# Reshaping a nanobody against L-rhamnose mutarotase

The target was L-rhamnose mutarotase from Propionibacteriaceae: MPRYCLRGQVRPDQVAEYRRVHTEVWPEMLAALRDAGWHDYSLYVGDDGVLVGFVSTDAGDDLDAIQRRVQGPVNDRWQRSVAALFASEGAPDQAWQVLPEVFHLD

The starting nanobody, numbered sequentially along its chain, was: EVQLQASGGGLVQAGGSLRLSCAASRSLLSGGEVGWYRQAPGKQRELVASIFSDGDTEYPDSVKGRFAISRDNAENTVYLQMNSLKPEDTAVYYCNTFLVPFGPFWGQGTQVTVSS

Folding the sequences together gives this model.
């Protein structure tokens, strides 16, 4: 099963709030992620706001496919509810990335 | 890397029209919420159009009836049609979308200048 490593950035002054809101992820948002094919999905955030995620997909899927499928009214509402936790400057930010795998052990 | 690019700006006379494009390096825009914003010098960035995942659109009163947002999922592109342009529409225009898990993701801006 394909697996992806995602790196992003939460505003450092919002890390505590980021952690708190993720203890209460809406049941409908969890369902949207599951139905879209987000498997074994974990998020980690450091005290400096560095955000790291891991997600697996079904064979034949990829990150673009599961990202497309999770879009919908539930995700619209979830994204708006957490938007303030991230930088909101006008210029594009390349803080988030899909990181390549360099090592794997079965 | 994911890239989001606003383009199509330029100089236009009052009463004229421009169409802006927001394109992504991946299929990011084919189903998600996309917003167009503008920022004039010395002002805060303001929303001027949204298209939601269900296709509904929203506009502030300042541009309603003059601006129209649309989506072409086959081309992974979102457009802003701006008609009846006024000098107060002069600004840098930006598009954004939302990516799980990263929240709002912004593109490079494009300058629109409306001369009287």
């Amino acid at each position: 099963m394909p697996r992806y490593c995602l790196r992003g950035q939460v505003r450092p002054d919002q890390v505590a709030e980021y952690r708190r809101v993720h203890t209460e992820v809406w049941p409908e948002m969890l369902a949207a992620l599951r139905d879209a094919g987000w498997h074994d999905y974990s998020l980690y955030v450091g005290d400096d706001g560095v955000l790291v995620g891991f997600v697996s997909t079904d064979a034949g899927d990829d990150l673009d496919a599961i990202q497309r499928r999770v879009q919908g009214p539930v995700n619209d509402r979830w994204q708006r509810s957490v938007a303030a936790l991230f930088a909101s400057e006008g210029a594009p930010d390349q803080a988030w990335q899909v990181l390549p795998e360099v090592f794997h052990l079965d | 890397e994911v890239q989001l690019q606003a383009s199509g700006g330029g100089l236009v006379q009052a009463g004229g029209s421009l169409r802006l494009s927001c394109a992504a390096s991946r299929s990011l825009l084919s189903g998600g919420e996309v917003g167009w914003y503008r920022q004039a010098p010395g002002k805060q960035r303001e929303l001027v159009a949204s298209i939601f995942s269900d296709g509904d659109t929203e506009y502030p009163d300042s541009v309603k009836g003059r601006f129209a947002i649309s989506r072409d999922n086959a081309e992974n592109t979102v457009y802003l049609q701006m008609n009846s342009l006024k000098p107060e529409d002069t600004a840098v225009y930006y598009c954004n979308t939302f990516l799980v898990p990263f929240g709002p993701f912004w593109g490079q801006g494009t300058q629109v200048t409306v001369s009287s």

Every structure here was modeled, so every effect on binding is a prediction rather than a measurement.

## 1. F52L/F102Y/G103L

We began with the starting design as the reference. Its F52, in CDR2, rested against target R80. In CDR3, F102 nestled among target L6, R7, G8, L51 and W96, while G103 grazed target Q79 and F86.

The mutant scored below the reference, and its position on the target could not be modeled reliably. A new hydroxyl at 102 or added bulk at 103 may have fit poorly, but we could not separate the mutations.

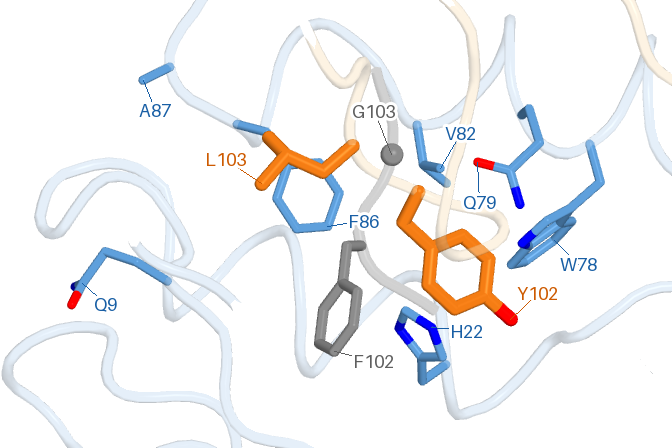
F102Y and G103L, overlaid on the reference pose near target H22, W78, Q79 and F86, with old side chains gray, new ones orange and target residues blue. Here and below, any dashes link polar atoms that lie close in one sampled model; the text goes by what most predictions agree on, which may be fewer bonds.

## 2. S30A/G32D/S53Y

In CDR1, S30 and G32 only brushed target R68 and Q71, respectively. S53, in CDR2, lay against target G72 and hydrogen-bonded to its backbone and to target D76.

This combination was predicted to be strongly deleterious, and no dependable pose emerged. Losing the serine's small, well-placed hydroxyl may have contributed. We kept the starting design.

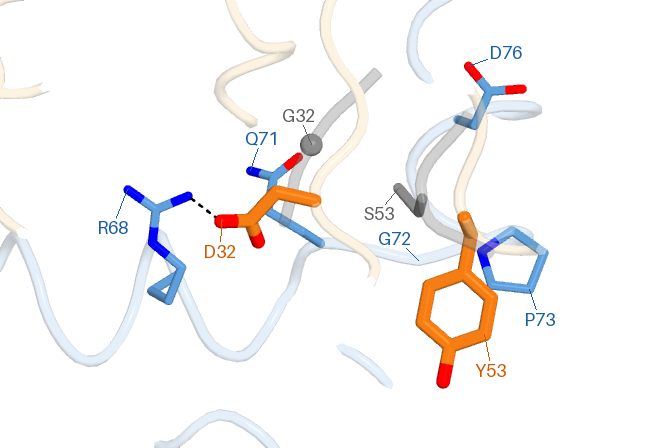
S53Y and G32D beside target R68, Q71, G72, P73 and D76.

## 3. G31N/V100P

G31, in CDR1, skimmed target Q71. V100, in CDR3, leaned on target W38 and made a backbone hydrogen bond to target Q67.

The pair was predicted to be neutral, leaving the reference unchanged. The asparagine stayed peripheral, while the proline kept valine's contacts and reached target V70. Apparently either compact, nonpolar side chain suited position 100.

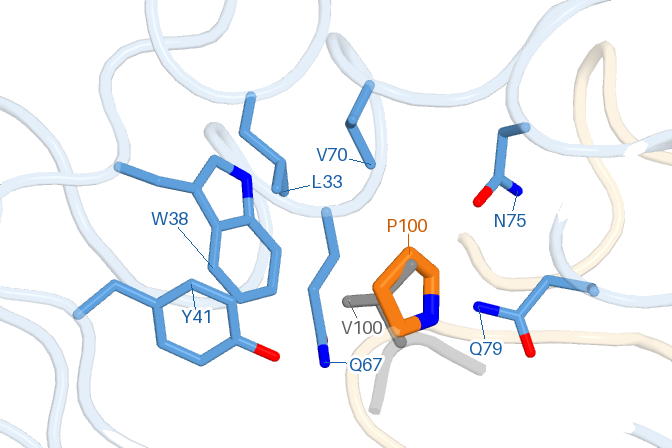
V100P among target L33, W38, Y41, Q67 and V70.

## 4. G32S/E33P/F98N

Next to the lightly engaged G32, binder E33 formed a salt bridge with target R80 but also sat near the like charge of target D76. F98, in CDR3, touched target Q79.

The mutant ranked level with the reference and was set aside. S32 remained marginal, P33 met target Q79, and N98 hydrogen-bonded to that glutamine. The repulsion at 33 went, but so did the salt bridge and binder V100's contacts with target W38 and Q67. Gains and losses may have canceled.

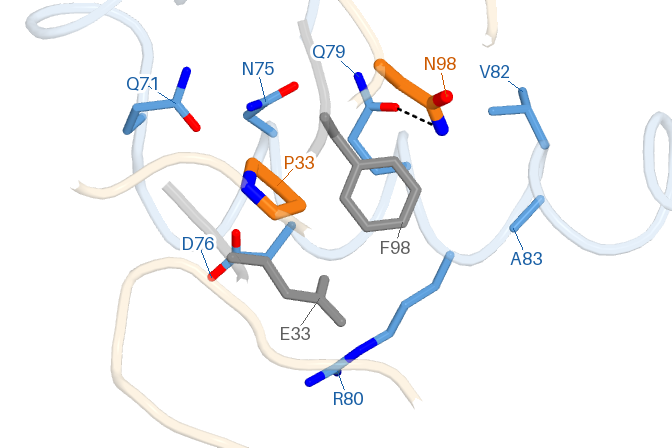
E33P and F98N near target D76, Q79, R80 and A83.

## 5. S53R/F98W/P101R

Here the binder gave up S53, which bonded to target G72 and D76; F98, which touched target Q79; and P101, which sat against target L6 and L43 in CDR3.

It was expected to be a much weaker binder, with no trustworthy placement. Burying arginine's charge among leucines would be costly, making P101R a suspect, though all three side chains had grown.

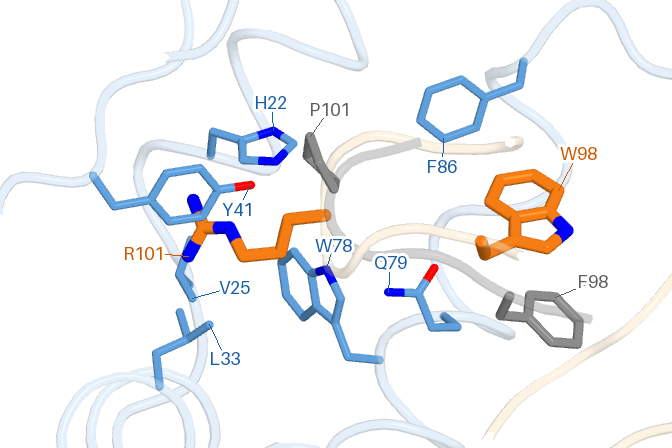
P101R and F98W with target H22, L33, Y41, W78 and Q79.

## 6. S53Y/F102L

This mutant again replaced binder S53, the partner of target G72 and D76. It also replaced F102, whose ring covered the target's strand residues L6, R7, G8 and L51, along with W96.

The change was computed to be unfavorable, and the pose was uncertain. Leucine is hydrophobic but may not have filled the space of a flat ring. The lost serine was an equally possible cause.

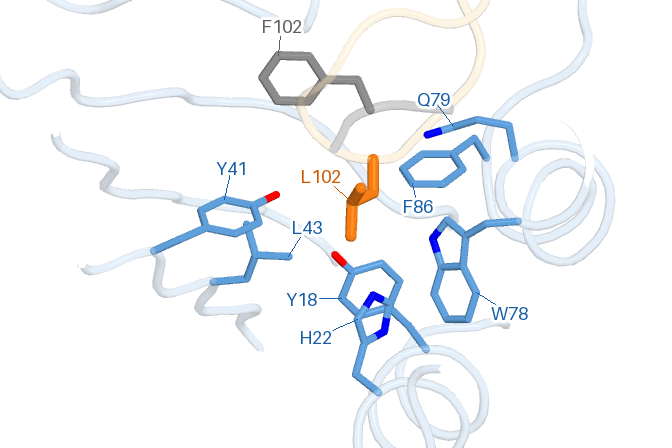
F102L overlaid on the reference pose, near target Y18, H22, Y41, L43 and W78.

## 7. F98R

Still working from the starting design, we came to a single mutation at binder F98, the neighbor of target Q79.

It scored about the same and was not retained. Arginine maintained the contact, and binder V100 picked up target V70. The aromatic ring seemed dispensable.

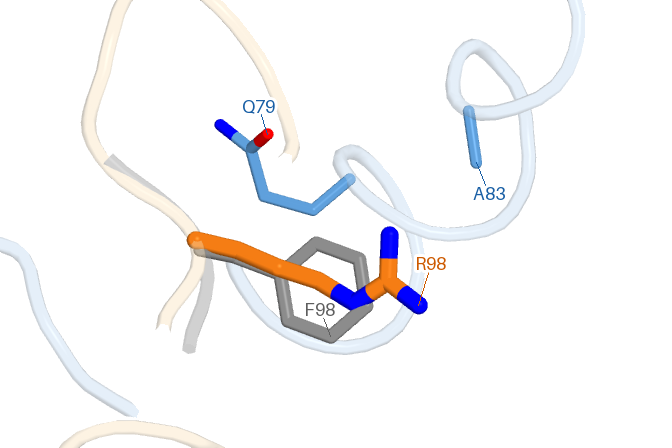
F98R beside target Q79 and A83.

## 8. F98S

The same phenylalanine, lying against target Q79, now became a small, polar serine.

This too was predicted to be neutral, so the reference stood. Serine still touched target Q79, and binder E1 met target Q97. With such different side chains tolerated, position 98 probably contributed little through its own.

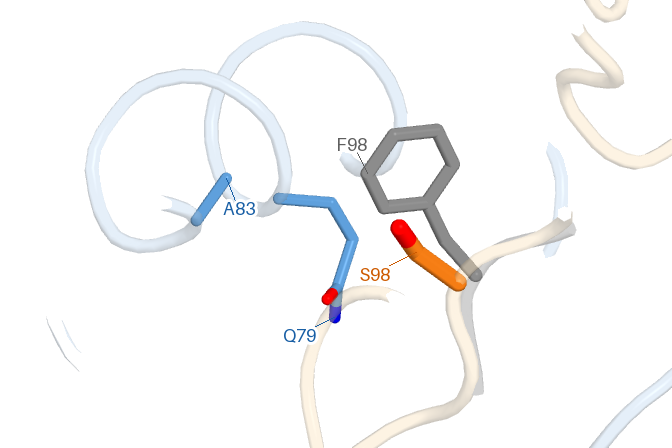
F98S beside target Q79 and A83.

## 9. L99F/V100P/P101L

Three consecutive CDR3 residues changed together. L99 had contacted target Q67 and W96, V100 target W38 and Q67, and P101 target L6 and L43.

The mutant ranked better and became the reference. F99 now lay among target L6, W38, L63 and Q67. P100 met target L33, W38 and V70, its backbone bonding to target Y41. L101 reached target V25, L33, Y41 and W78, with backbone hydrogen bonds to target Y18 and H22.

The loop appeared to have settled deeper into a hydrophobic pocket, and replacing proline at 101 freed a backbone NH for bonding. The gain belonged to the set, and came despite binder E33 losing its salt bridge to target R80.

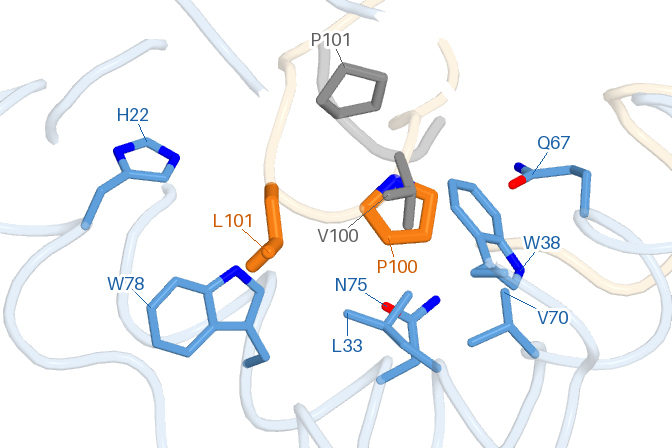
P101L and V100P among target H22, L33, W38, V70 and W78.

## 10. F52Y

In the new reference, binder F52 still rested against target R80. This mutation added a hydroxyl to its ring.

The predicted effect was neutral, and we kept phenylalanine. Tyrosine made the same contact without a new hydrogen bond, suggesting that either ring could lie alongside the arginine.

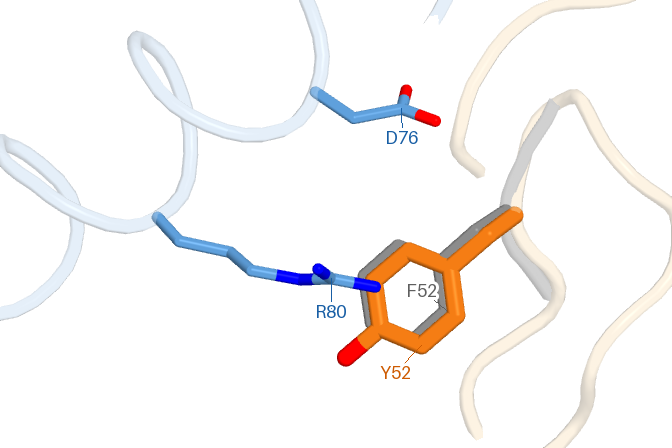
F52Y next to target D76 and R80.

## 11. F99M/F105A

Both mutations removed CDR3 rings: F99 from among target L6, W38, L63 and Q67, and F105 from beside target W96.

The mutant scored on a par with the reference and was not carried forward. Methionine preserved the hydrophobic contacts and added target W96, which A105 also touched. Position 99 seemed to need nonpolar bulk more than aromaticity.

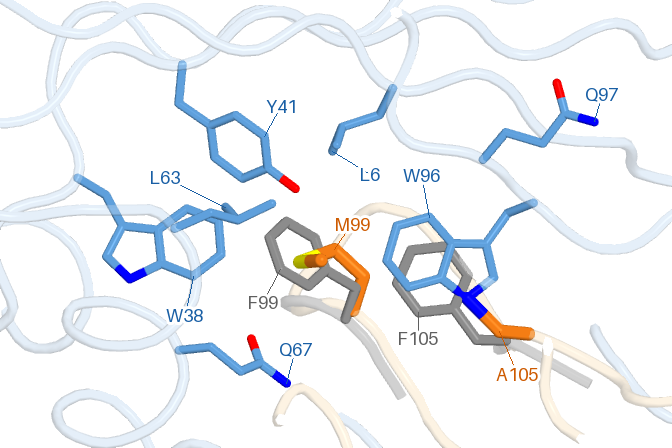
F99M and F105A with target L6, W38, L63, Q67 and W96.

## 12. F99N/L101I

Binder F99, seated against target L6, W38 and L63, changed along with L101, which reached target V25, L33, Y41 and W78.

This mutant ranked far worse, and its binding mode was unresolved. Asparagine probably suited those greasy surroundings poorly. Isoleucine, branching closer to the backbone than leucine, might also have disturbed the loop.

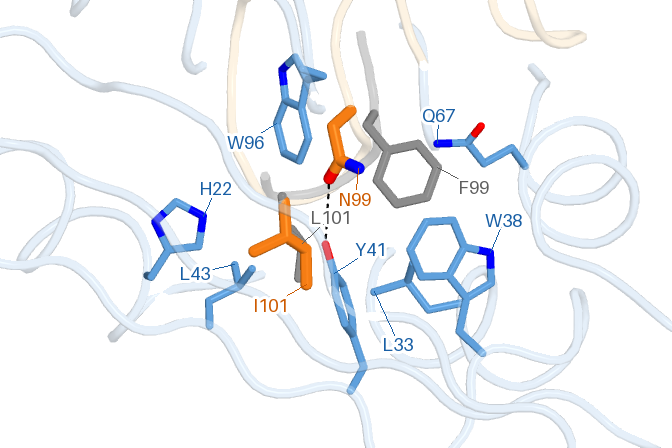
L101I and F99N near target H22, L33, W38, Y41 and W96.

## 13. F98R

This mutation returned in the remodeled loop, where binder F98 touched target Q79 and F86 and bonded through its backbone to target Q67.

Again it was predicted to be neutral, and phenylalanine stayed. Arginine kept those interactions and added target A83. A bond made by the backbone would be expected to survive such a swap.

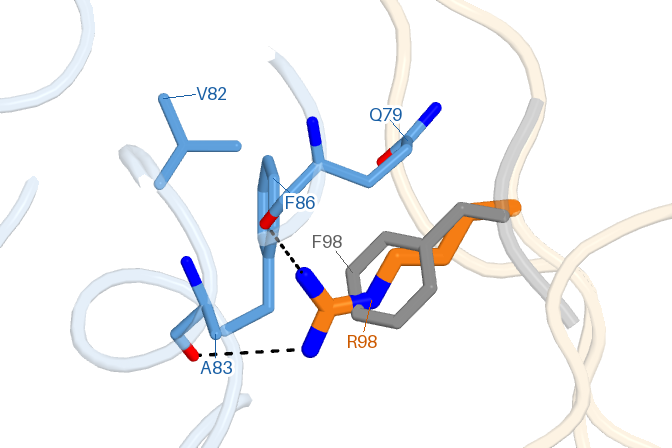
F98R alongside target Q79, V82, A83 and F86.

## 14. G32D/S53Y/L101F

Binder G32 grazed target Q71, and S53 bonded to target D76 through both side chain and backbone. L101 occupied the pocket, its backbone tied to target Y18 and H22.

The combination was computed to be unfavorable and was dropped. D32 hydrogen-bonded to target Q71, Y53 spread over target Q71, G72 and P73, and F101 added target M29 and L43. However, the side-chain bond to target D76 and the backbone bond to target H22 disappeared. Broader contact perhaps could not repay those losses.

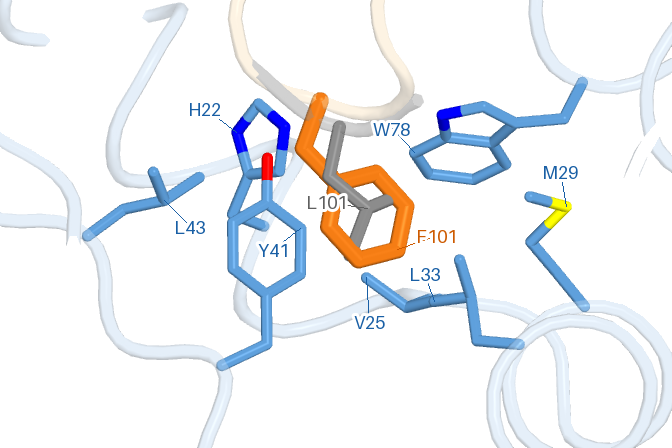
L101F surrounded by target H22, V25, M29, L33, Y41, L43 and W78.

## 15. S27N/P100V/P104M

In CDR1, S27 touched target D64 and bonded to it through the backbone. In CDR3, P100 met target L33, W38 and V70, while P104 lay against target F86 and W96.

The mutant ranked alongside the reference, which we kept. N27 lost the bond, V100 preserved proline's contacts and added a backbone bond to target Q67, and M104 traded target W96 for A83. These exchanges may have balanced out.

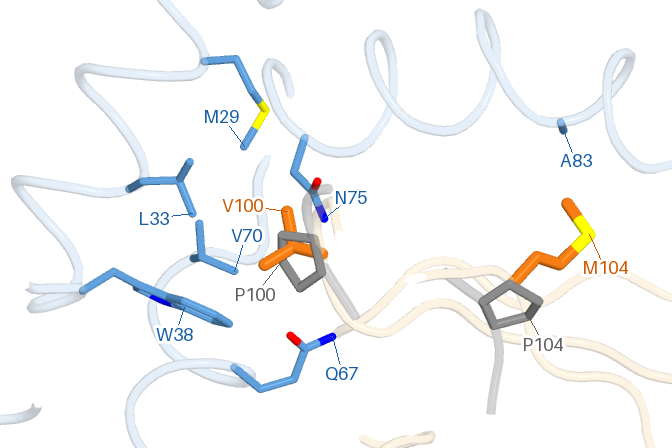
P100V and P104M near target L33, W38, Q67, V70 and A83.

## 16. F99N/F102H

Two binder phenylalanines became polar. F99 had contacted target L6, W38, L63 and Q67, and F102 target L6, R7, L43, L51 and W96, with a backbone bond to target Y18.

The mutant scored far below the reference and could not be placed with confidence. Stripping polar groups of water to bury them here was probably costly, although neither mutation was tested alone.

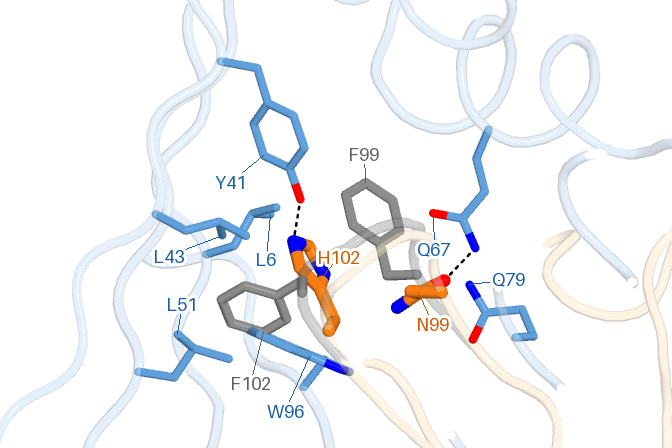
F102H and F99N with target L6, L43, L51, Q67 and W96.

## 17. P104A/F105Q

Toward the end of CDR3, P104 touched target F86 and W96, and F105 leaned on that same tryptophan.

The pair was predicted to be beneficial and became the reference. A104 retained target F86. Q105 lay against target A95 and W96 and hydrogen-bonded to both the backbone and side chain of W96. Binder L28 and F99 also gained contact with that tryptophan.

Glutamine's amide could make bonds that phenylalanine could not, a plausible source of the gain, though a loop relaxed by P104A might have helped.

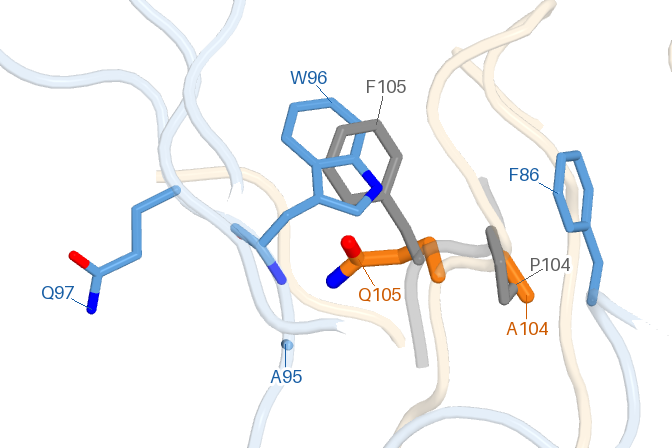
F105Q and P104A beside target F86, A95, W96 and Q97.

## 18. E33P

Binder E33, in CDR1, still sat close to the negative charge of target D76, now without its original salt bridge.

With proline there, the design was expected to be a stronger binder, and we carried it forward. P33 rested against target D76 and Q79, and binder D56 gained a salt bridge with target R80. Relief of repulsion was the likely reason. In mutant 4, the same mutation had cost a salt bridge and come with two others, which may explain that neutral result.

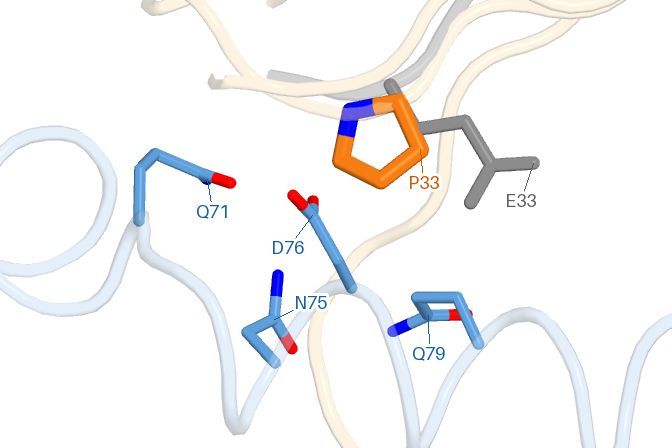
E33P near target Q71, N75, D76 and Q79.

## What the predictions favored

The best design was mutant 18, carrying E33P/L99F/V100P/P101L/P104A/F105Q. It ranked far better than the start and had a confidently modeled interface.

Its sequence was: EVQLQASGGGLVQAGGSLRLSCAASRSLLSGGPVGWYRQAPGKQRELVASIFSDGDTEYPDSVKGRFAISRDNAENTVYLQMNSLKPEDTAVYYCNTFFPLFGAQWGQGTQVTVSS

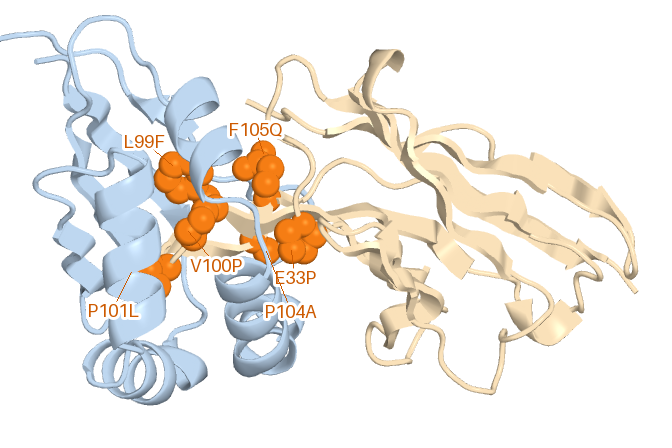
The final complex, with the target pale blue, the binder pale orange and side chains changed from the start as orange spheres.

Above all, the predictions favored a hydrophobic CDR3 tip. That meant phenylalanine or methionine at binder 99 against target L6 and W38, and proline or valine at 100. It meant leucine at 101, near target L33, Y41 and W78, with its backbone bonded to target Y18 and H22. And it meant phenylalanine at 102, across the target's strands.

Around that core, they favored hydrogen bonding: glutamine at binder 105, introduced with alanine at 104, for target W96, and serine at 53 for target D76. Uncharged proline suited 33, while binder D56 and E58 paired with target R80. Position 98 tolerated varied side chains, and 52 accepted either phenylalanine or tyrosine.

The predictions argued against an acidic residue at binder 33 with no salt bridge to offset target D76. Less firmly, because these mutations always came in combinations, they also argued against enlarging S53, replacing F102, or putting polar or charged side chains at 99 and 101.